Researcher: The site mixes hydrophobic side chains with acids and lysines, mostly on helices, so a binder has to cover greasy surface while accommodating charges of both signs. The target is a carbon-nitrogen hydrolase family protein from Zunongwangia, possibly a single domain of it, and the binder is a nanobody.

Target sequence: MKIALAQLQSESGNIKANMAKHLDFITKAAKDKADFIVFPELSLTNYEPNLAKDLAFDENDGRLEIFKDYSAKYKIAIGLGLPLKMGNQIHIAMVIFKPKSNIQYYFKQYLHEDEVPFFSA

Starting nanobody: QVQLQESGGGLVQAGGSLRLSCAASAAISSSYYVGWYRQAPGKERAAAAAAFSDGDTLAADSVKGRFTISRDNAKNTVYLQMNSLKPEDTAVYYCAALSYTGSGEDYWGQGTQVTVSS

Here is the predicted structure of the unmutated complex.
């Protein structure tokens, strides 16, 4: 298994630009025959606790479909970071896309003190 | 704003064929890819087939060799030719135009029911 660790620098709150950067990294990793590419925590939004409510993705957010399709097209697993809203809670989530699997969500369990006002474990 | 309208669904016996059509109200930009997605009862929506602007296509393993996606850009229409249909192909089929940037400007049709009897 070849794993690519993406050194992506996110633009503060600019989801559209950050998504484009993610897709570019995914395409390059696939060309390098990586089986899995992993992005930093909150990579789709940058580390923006104060903006989490405004930037959060919903469960089954349509913006996630392109990552499912890219994972299938390039036969690469993708792990990326985003704030995820579930009910009234917002989580720091790692989202995993695999070519033949449902989307998987993993929530950060141990928050830094600065994160507690904005996120749930 | 682009509107997508599916047609061609219905009831068909196993082994039969259907051709789904997805008519777009305007030309779909090359910054989008298009596809057919399906949701079977009790299942999550999944890609059946997709056509990317670089000419590549995607087909789910369960439909590979049986389903073919094509585009007619002059008619702003995307087709899904479905051959050798099986009962497990029963689902609501959605046409979608999805942005390569992942913006919130994705377009989805209302869906068309395909039912394959054994």

How do they meet?

Modeller: All structures and binding outcomes here are computed predictions, not assay results. Numbering runs sequentially along each chain rather than following an antibody scheme.

In the binder's CDR1 loop, Tyr33 lies against target Ile66 and Asp69. In CDR2, Phe52, Asp54 and Asp56 gather around target Lys73. In CDR3, Tyr100 meets target Ile66 and Tyr70. The framework contributes too, including a hydrogen bond from Tyr37 to target Asp69.

Researcher: Does mutating the binder's Thr101 to Leu improve binding?

Modeller: No, it is a predicted regression. This CDR3 threonine only grazes target Lys16, Met19 and Ala20. Leucine offers more hydrophobic surface, but the variant has no reliable pose, so contacts cannot explain the loss. The starting design remains the parent, the running best on which each mutation is made.

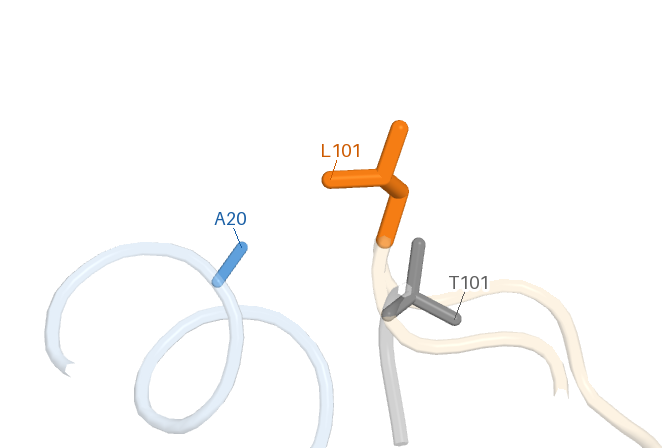
Thr101 to Leu, with the old side chain gray, the new one orange and target Ala20 blue. Each close-up shows one of several predicted models, with close polar atoms joined by dashes; only those that persist from model to model count as bonds in the text.

Researcher: Is Tyr100 to Phe deleterious to binding?

Modeller: Yes, it is predicted to be, and the parent stands. Phenylalanine keeps the ring that rests on target Ile66 and Tyr70, yet the variant cannot be placed with confidence. The hydroxyl may matter, although it has no evident partner.

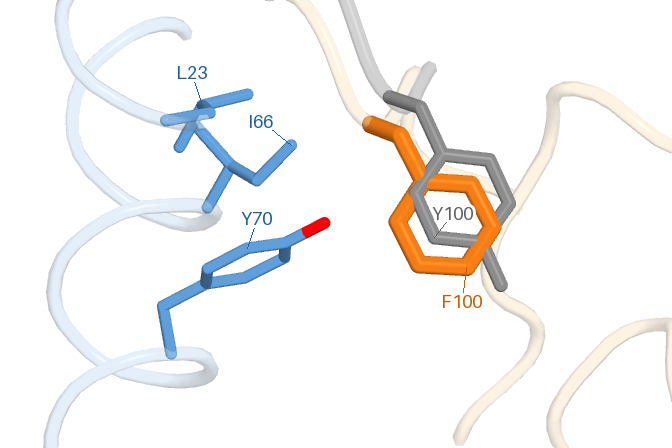
Tyr100 to Phe, laid onto the parent's pose, with target Leu23, Ile66 and Tyr70.

Researcher: Briefly, how does Thr101 to Val change binding?

Modeller: It erodes predicted binding, so threonine stays. Valine has nearly the same shape, with a methyl replacing the hydroxyl. The threonine's contacts are faint and the variant's pose is uncertain, which leaves the cause open.

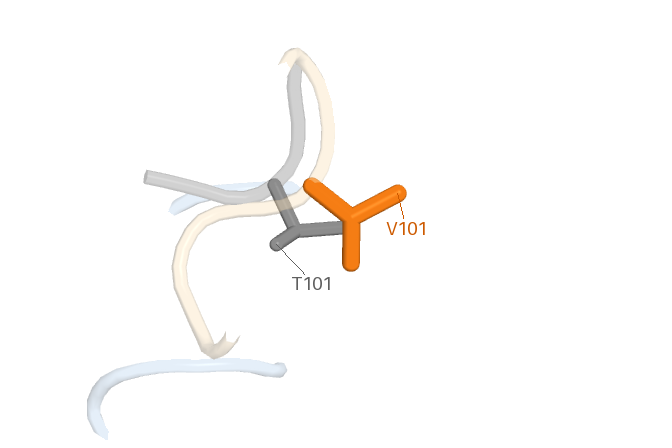
Thr101 to Val, laid onto the parent's pose, with no target residue close enough to draw.

Researcher: Any binding penalty from Asp106 to Asn?

Modeller: None; it is a predicted bonus, and this becomes the parent. The CDR3 aspartate only brushes target Gly62 and Arg63, whereas asparagine hydrogen-bonds to the Gly62 backbone. An amide can donate a hydrogen bond where a carboxylate cannot, which plausibly explains the gain.

Elsewhere, binder Tyr37 gains contact with target Glu65, while binder Glu44 and Arg45 let go of target Asn102 and the Lys68 backbone, respectively. Binder Lys64 also comes near the like charge of target Lys75.

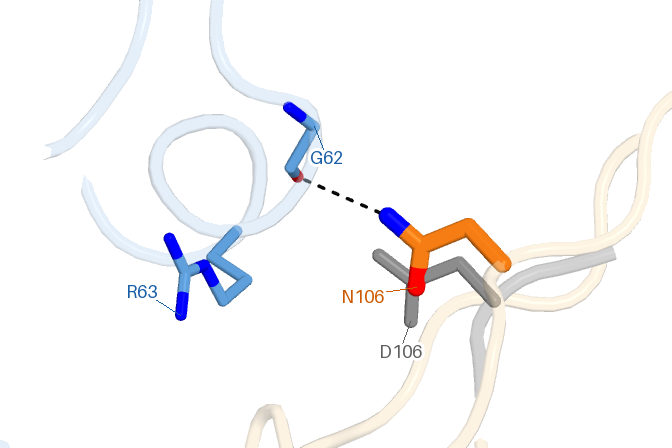
Asp106 to Asn, with target Gly62 and Arg63.

Researcher: On this parent, is Thr101 to Leu an improvement?

Modeller: No, modelled binding regresses, and the mutation is dropped. Threonine now rests against target Lys16, while leucine finds no lasting contact. Binder Phe52 also loses touch with target Asp69. These losses seem to outweigh the separation of binder Lys64 from target Lys75.

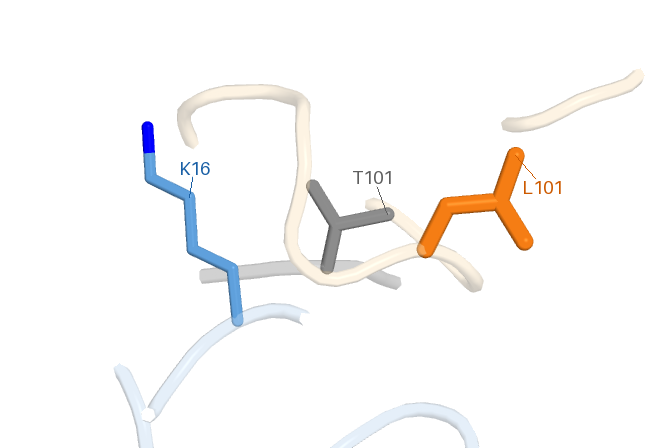
Thr101 to Leu, with target Lys16.

Researcher: Does Gly102 to Leu harm binding?

Modeller: Yes, harm is predicted, so glycine stays. It sits in CDR3, just within reach of target Met19 and Arg63, and with leucine no dependable pose emerges. The loop may need glycine's small size or its backbone freedom.

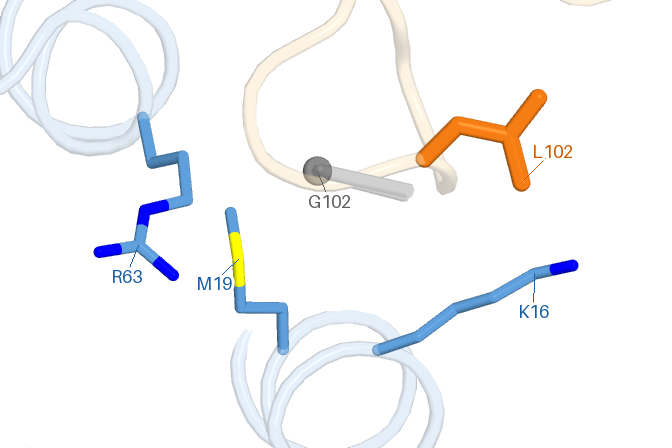
Gly102 to Leu, with target Lys16, Met19 and Arg63.

Researcher: What does Leu98 to Met do to binding?

Modeller: It leaves predicted binding about as it is, and the parent keeps leucine. Either side chain at this CDR3 position leans on target Glu65, so the more flexible methionine appears to do the same job.

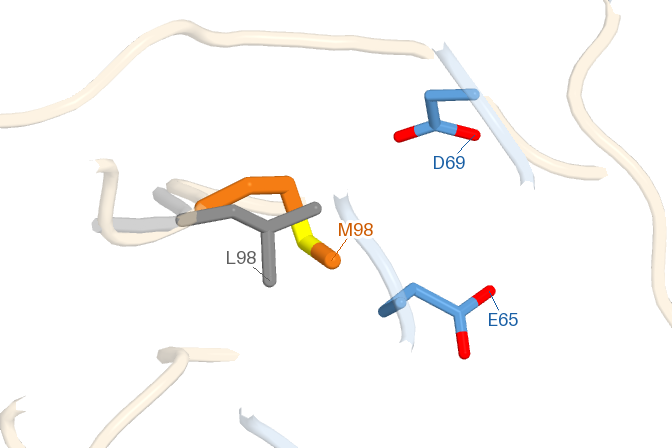
Leu98 to Met, with target Glu65 and Asp69.

Researcher: Is there a penalty for Tyr33 to Phe?

Modeller: Yes, a large predicted penalty, so tyrosine is retained. Besides lying against target Ile66 and Asp69, it hydrogen-bonds to Asp69. Phenylalanine has no hydroxyl to offer, and the variant lacks a convincing pose. That bond is probably an anchor, since covering a carboxylate without satisfying it is costly.

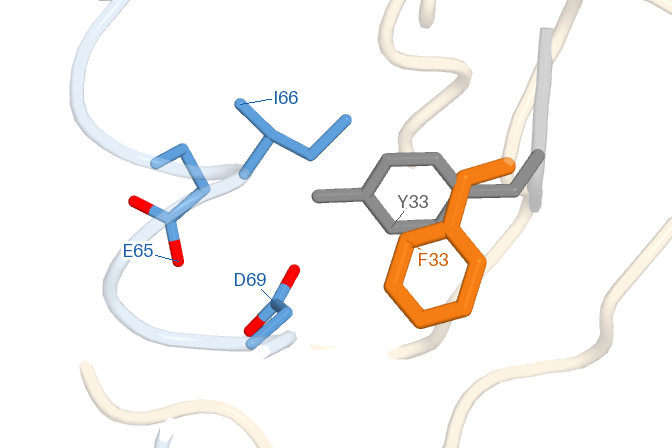
Tyr33 to Phe, laid onto the parent's pose, with target Glu65, Ile66 and Asp69.

Researcher: With the binder's Asn106 in place, does Tyr100 to Phe improve binding?

Modeller: No, it is again a computed regression and is set aside. The tyrosine here contacts target Leu23 as well as Ile66 and Tyr70, and without its hydroxyl the pose becomes uncertain. Results on two parents suggest that the ring alone is not enough.

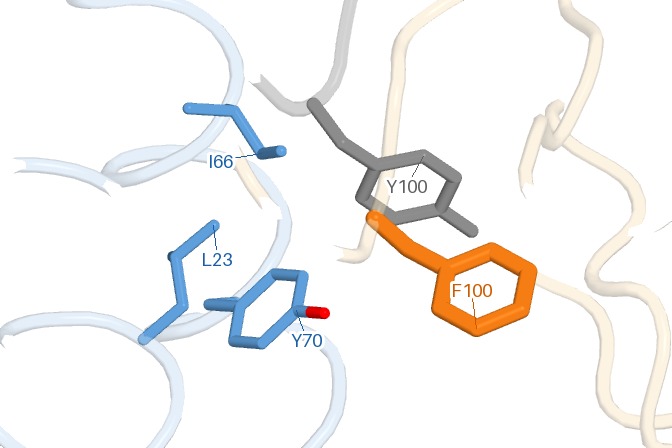
Tyr100 to Phe, with target Leu23, Ile66 and Tyr70.

Researcher: Is Asp56 to Asn deleterious?

Modeller: Yes, severely so in the prediction, and the parent is unchanged. The aspartate lies against target Lys73. Asparagine keeps its size and removes its charge, but gives no trustworthy pose, so this round cannot show which interaction is at fault.

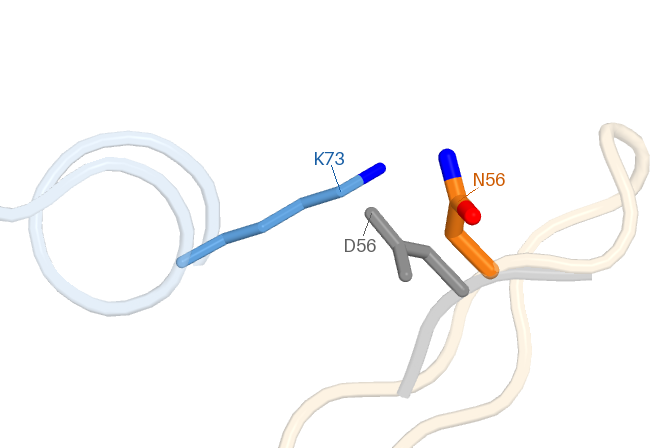
Asp56 to Asn, with target Lys73.

Researcher: How does Phe52 to Trp affect binding?

Modeller: It weakens modelled binding and is not kept. Phenylalanine touches target Asp69, Tyr70 and Lys73, while tryptophan holds only the latter two. The salt bridge to target Lys73 passes from binder Asp54 to Asp56, and binder Tyr100 loses target Tyr70. The bigger ring seems to displace its neighbours, at a cost that a new hydrogen bond from binder Glu44 to target Asn102 does not repay.

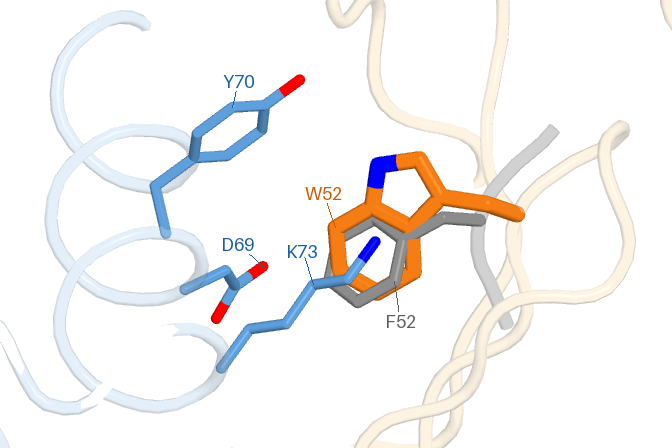
Phe52 to Trp, with target Asp69, Tyr70 and Lys73.

Researcher: Any binding penalty from Leu98 to Pro?

Modeller: Yes, a heavy one is predicted, so leucine stays against target Glu65. The proline variant has no credible placement. Proline restricts the backbone and removes its amide hydrogen, and since methionine is tolerated, a distorted CDR3 is a reasonable inference.

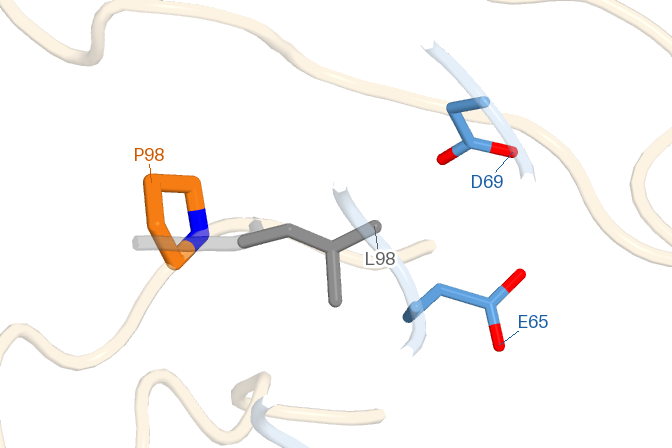
Leu98 to Pro, laid onto the parent's pose, with target Glu65 and Asp69.

Researcher: Does Ser99 to Glu represent an improvement?

Modeller: No, it is a large predicted regression and is discarded. This CDR3 serine just skims target Ile66. A longer, charged side chain may be unwelcome near that hydrophobic residue, though there is no firm pose to confirm it.

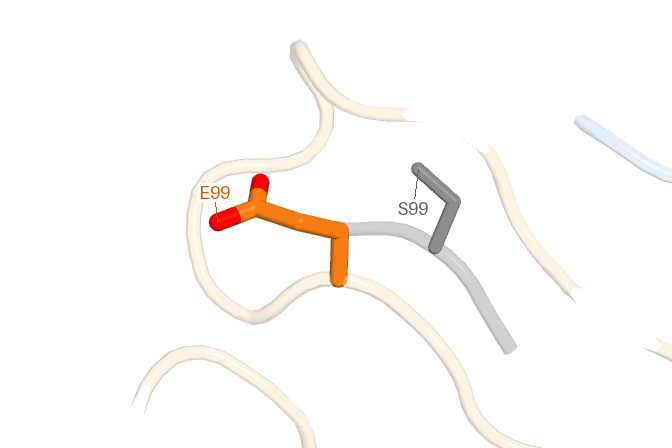
Ser99 to Glu, with no target residue close enough to draw.

Researcher: Is Ser31 to Asp detrimental to binding?

Modeller: No, it is predicted to be advantageous, and it joins the parent. Neither residue at this CDR1 position makes a stable target contact, so the effect looks indirect. Binder Tyr33 gains a hydrogen bond to the backbone of target Ile66, and binder Asp56 gains a salt bridge to target Lys73, while binder Tyr37 leaves target Glu65. How the mutation causes these shifts is unclear.

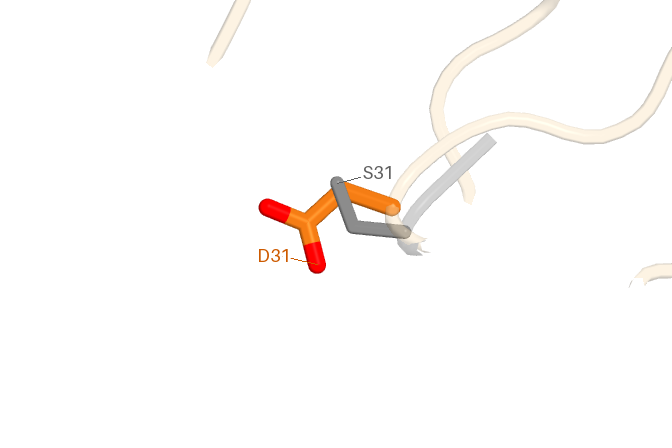
Ser31 to Asp, with no target residue near enough to show.

Researcher: How does Asp56 to Leu change binding?

Modeller: It sharply erodes computed binding, and the parent stands. Leucine still touches target Lys73 but cannot form the aspartate's salt bridge, probably leaving that lysine short of a polar partner. Binder Phe52 loses target Asp69, and binder Tyr100 loses target Tyr70. New links from binder Glu44 to target Asn102 and from binder Asp61 to target Lys75 do not rescue it.

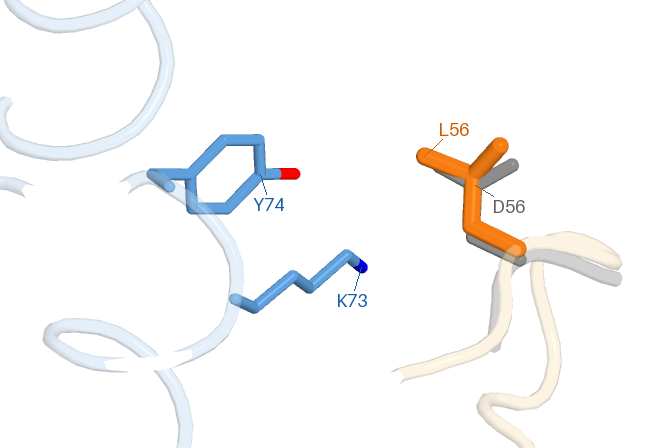
Asp56 to Leu, with target Lys73 and Tyr74.

Researcher: Does Asp56 to Ser carry a penalty?

Modeller: None; the prediction is a bonus, and serine is carried forward. It hydrogen-bonds to target Lys73, and binder Leu58 now lies against that lysine too, although the salt bridges from binder positions 54 and 56 are both gone.

The other gains and losses match those of the leucine variant, which points to the contacts around target Lys73 as the difference. Charge at position 56 appears dispensable, but asparagine's failure on an earlier parent suggests that not every polar group fits.

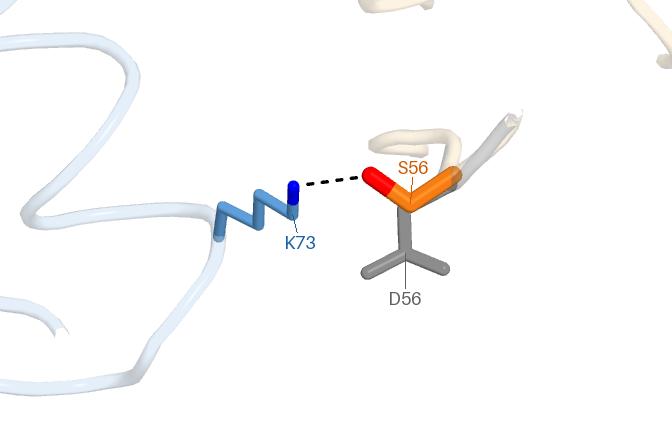
Asp56 to Ser, with target Lys73.

Researcher: With the binder now carrying Asp31 and Ser56, does Thr101 to Leu improve binding?

Modeller: Yes, it is a predicted improvement and gives the new parent. Threonine contacts only target Lys16, whereas leucine spans Lys16, Met19 and Ala20, and binder Ser103 also settles against Lys16. That largely nonpolar patch suits leucine. Since the same mutation loses on earlier parents, the intervening changes may position the loop to reach it, though neither can be credited alone.

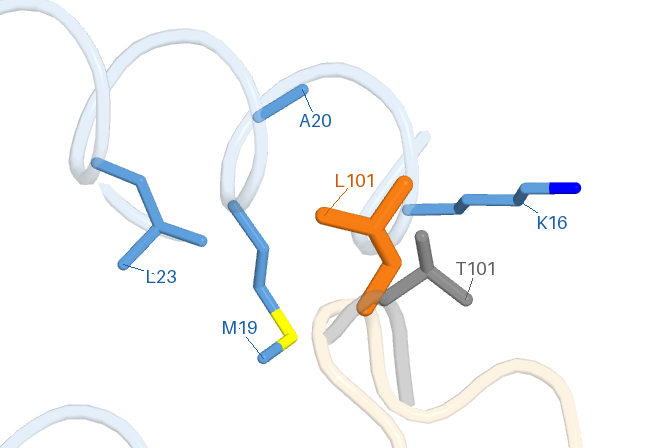
Thr101 to Leu, with target Lys16, Met19, Ala20 and Leu23.

Researcher: Is Gly102 to Ala deleterious?

Modeller: Yes, modelled binding falls steeply, so glycine remains. Where glycine grazes target Met19 and Arg63, alanine rests on target Ile15 and Lys16. However, binder Leu101 loses target Met19 and Ala20, and binder Ser103 loses target Lys16. Even a methyl seems to reshape this loop, consistent with leucine's failure here.

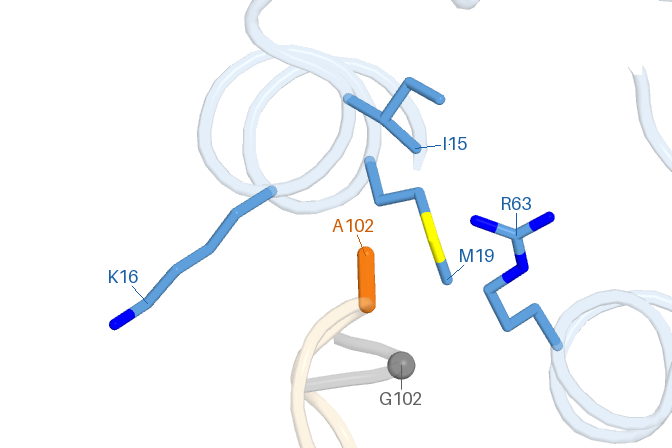
Gly102 to Ala, with target Ile15, Lys16, Met19 and Arg63.

Researcher: What effect does Asp54 to Gly have on binding?

Modeller: It greatly erodes predicted binding and is not adopted. In this parent the aspartate hardly reaches target Lys73, yet the glycine variant has no reliable pose. So faint a contact does not explain the loss; glycine may loosen CDR2.

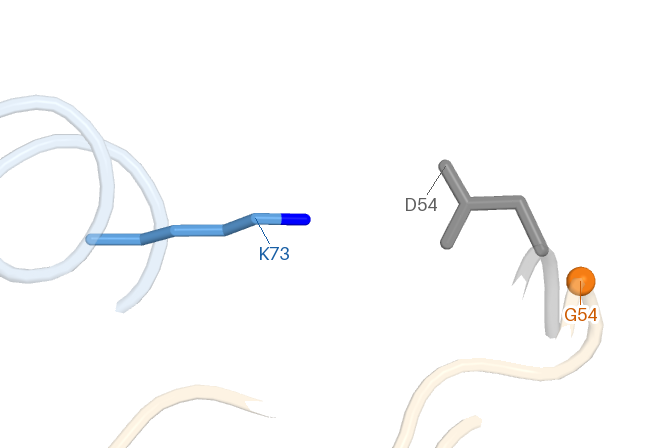
Asp54 to Gly, laid onto the parent's pose, with target Lys73.

Researcher: Which design comes out best overall?

Modeller: The one combining Ser31 to Asp, Asp56 to Ser, Thr101 to Leu and Asp106 to Asn. It is predicted to bind far better than the start, with a confidently modelled interface.

Final sequence: QVQLQESGGGLVQAGGSLRLSCAASAAISSDYYVGWYRQAPGKERAAAAAAFSDGSTLAADSVKGRFTISRDNAKNTVYLQMNSLKPEDTAVYYCAALSYLGSGENYWGQGTQVTVSS

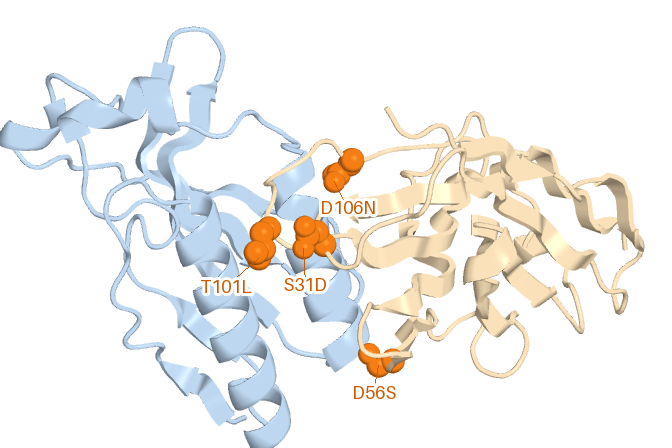
The whole final complex, with the target pale blue, the binder pale orange and side chains that differ from the start as orange spheres.

Researcher: What does this target want from a binder?

Modeller: The predictions favor binder tyrosines at 33 and 37 hydrogen-bonding to target Asp69, and another at 100 covering target Ile66. Around target Lys73 they favor the binder's small, polar Ser56, with Phe52 and Leu58 supplying nonpolar contact. Binder Asn106 suits the backbone of target Gly62, and binder Leu101 suits target Lys16, Met19 and Ala20, though only with the other retained mutations present. The binder's Asp31 seems to help indirectly, while its Glu44 meets target Asn102 and its Asp61 pairs with target Lys75 and Lys100.

On the binder, the predictions disfavor removing the hydroxyl at 33 or 100, enlarging Phe52 or Gly102, and placing glycine at 54, asparagine or leucine at 56, proline at 98 or glutamate at 99. They also favor revisiting a rejected mutation once the parent has changed.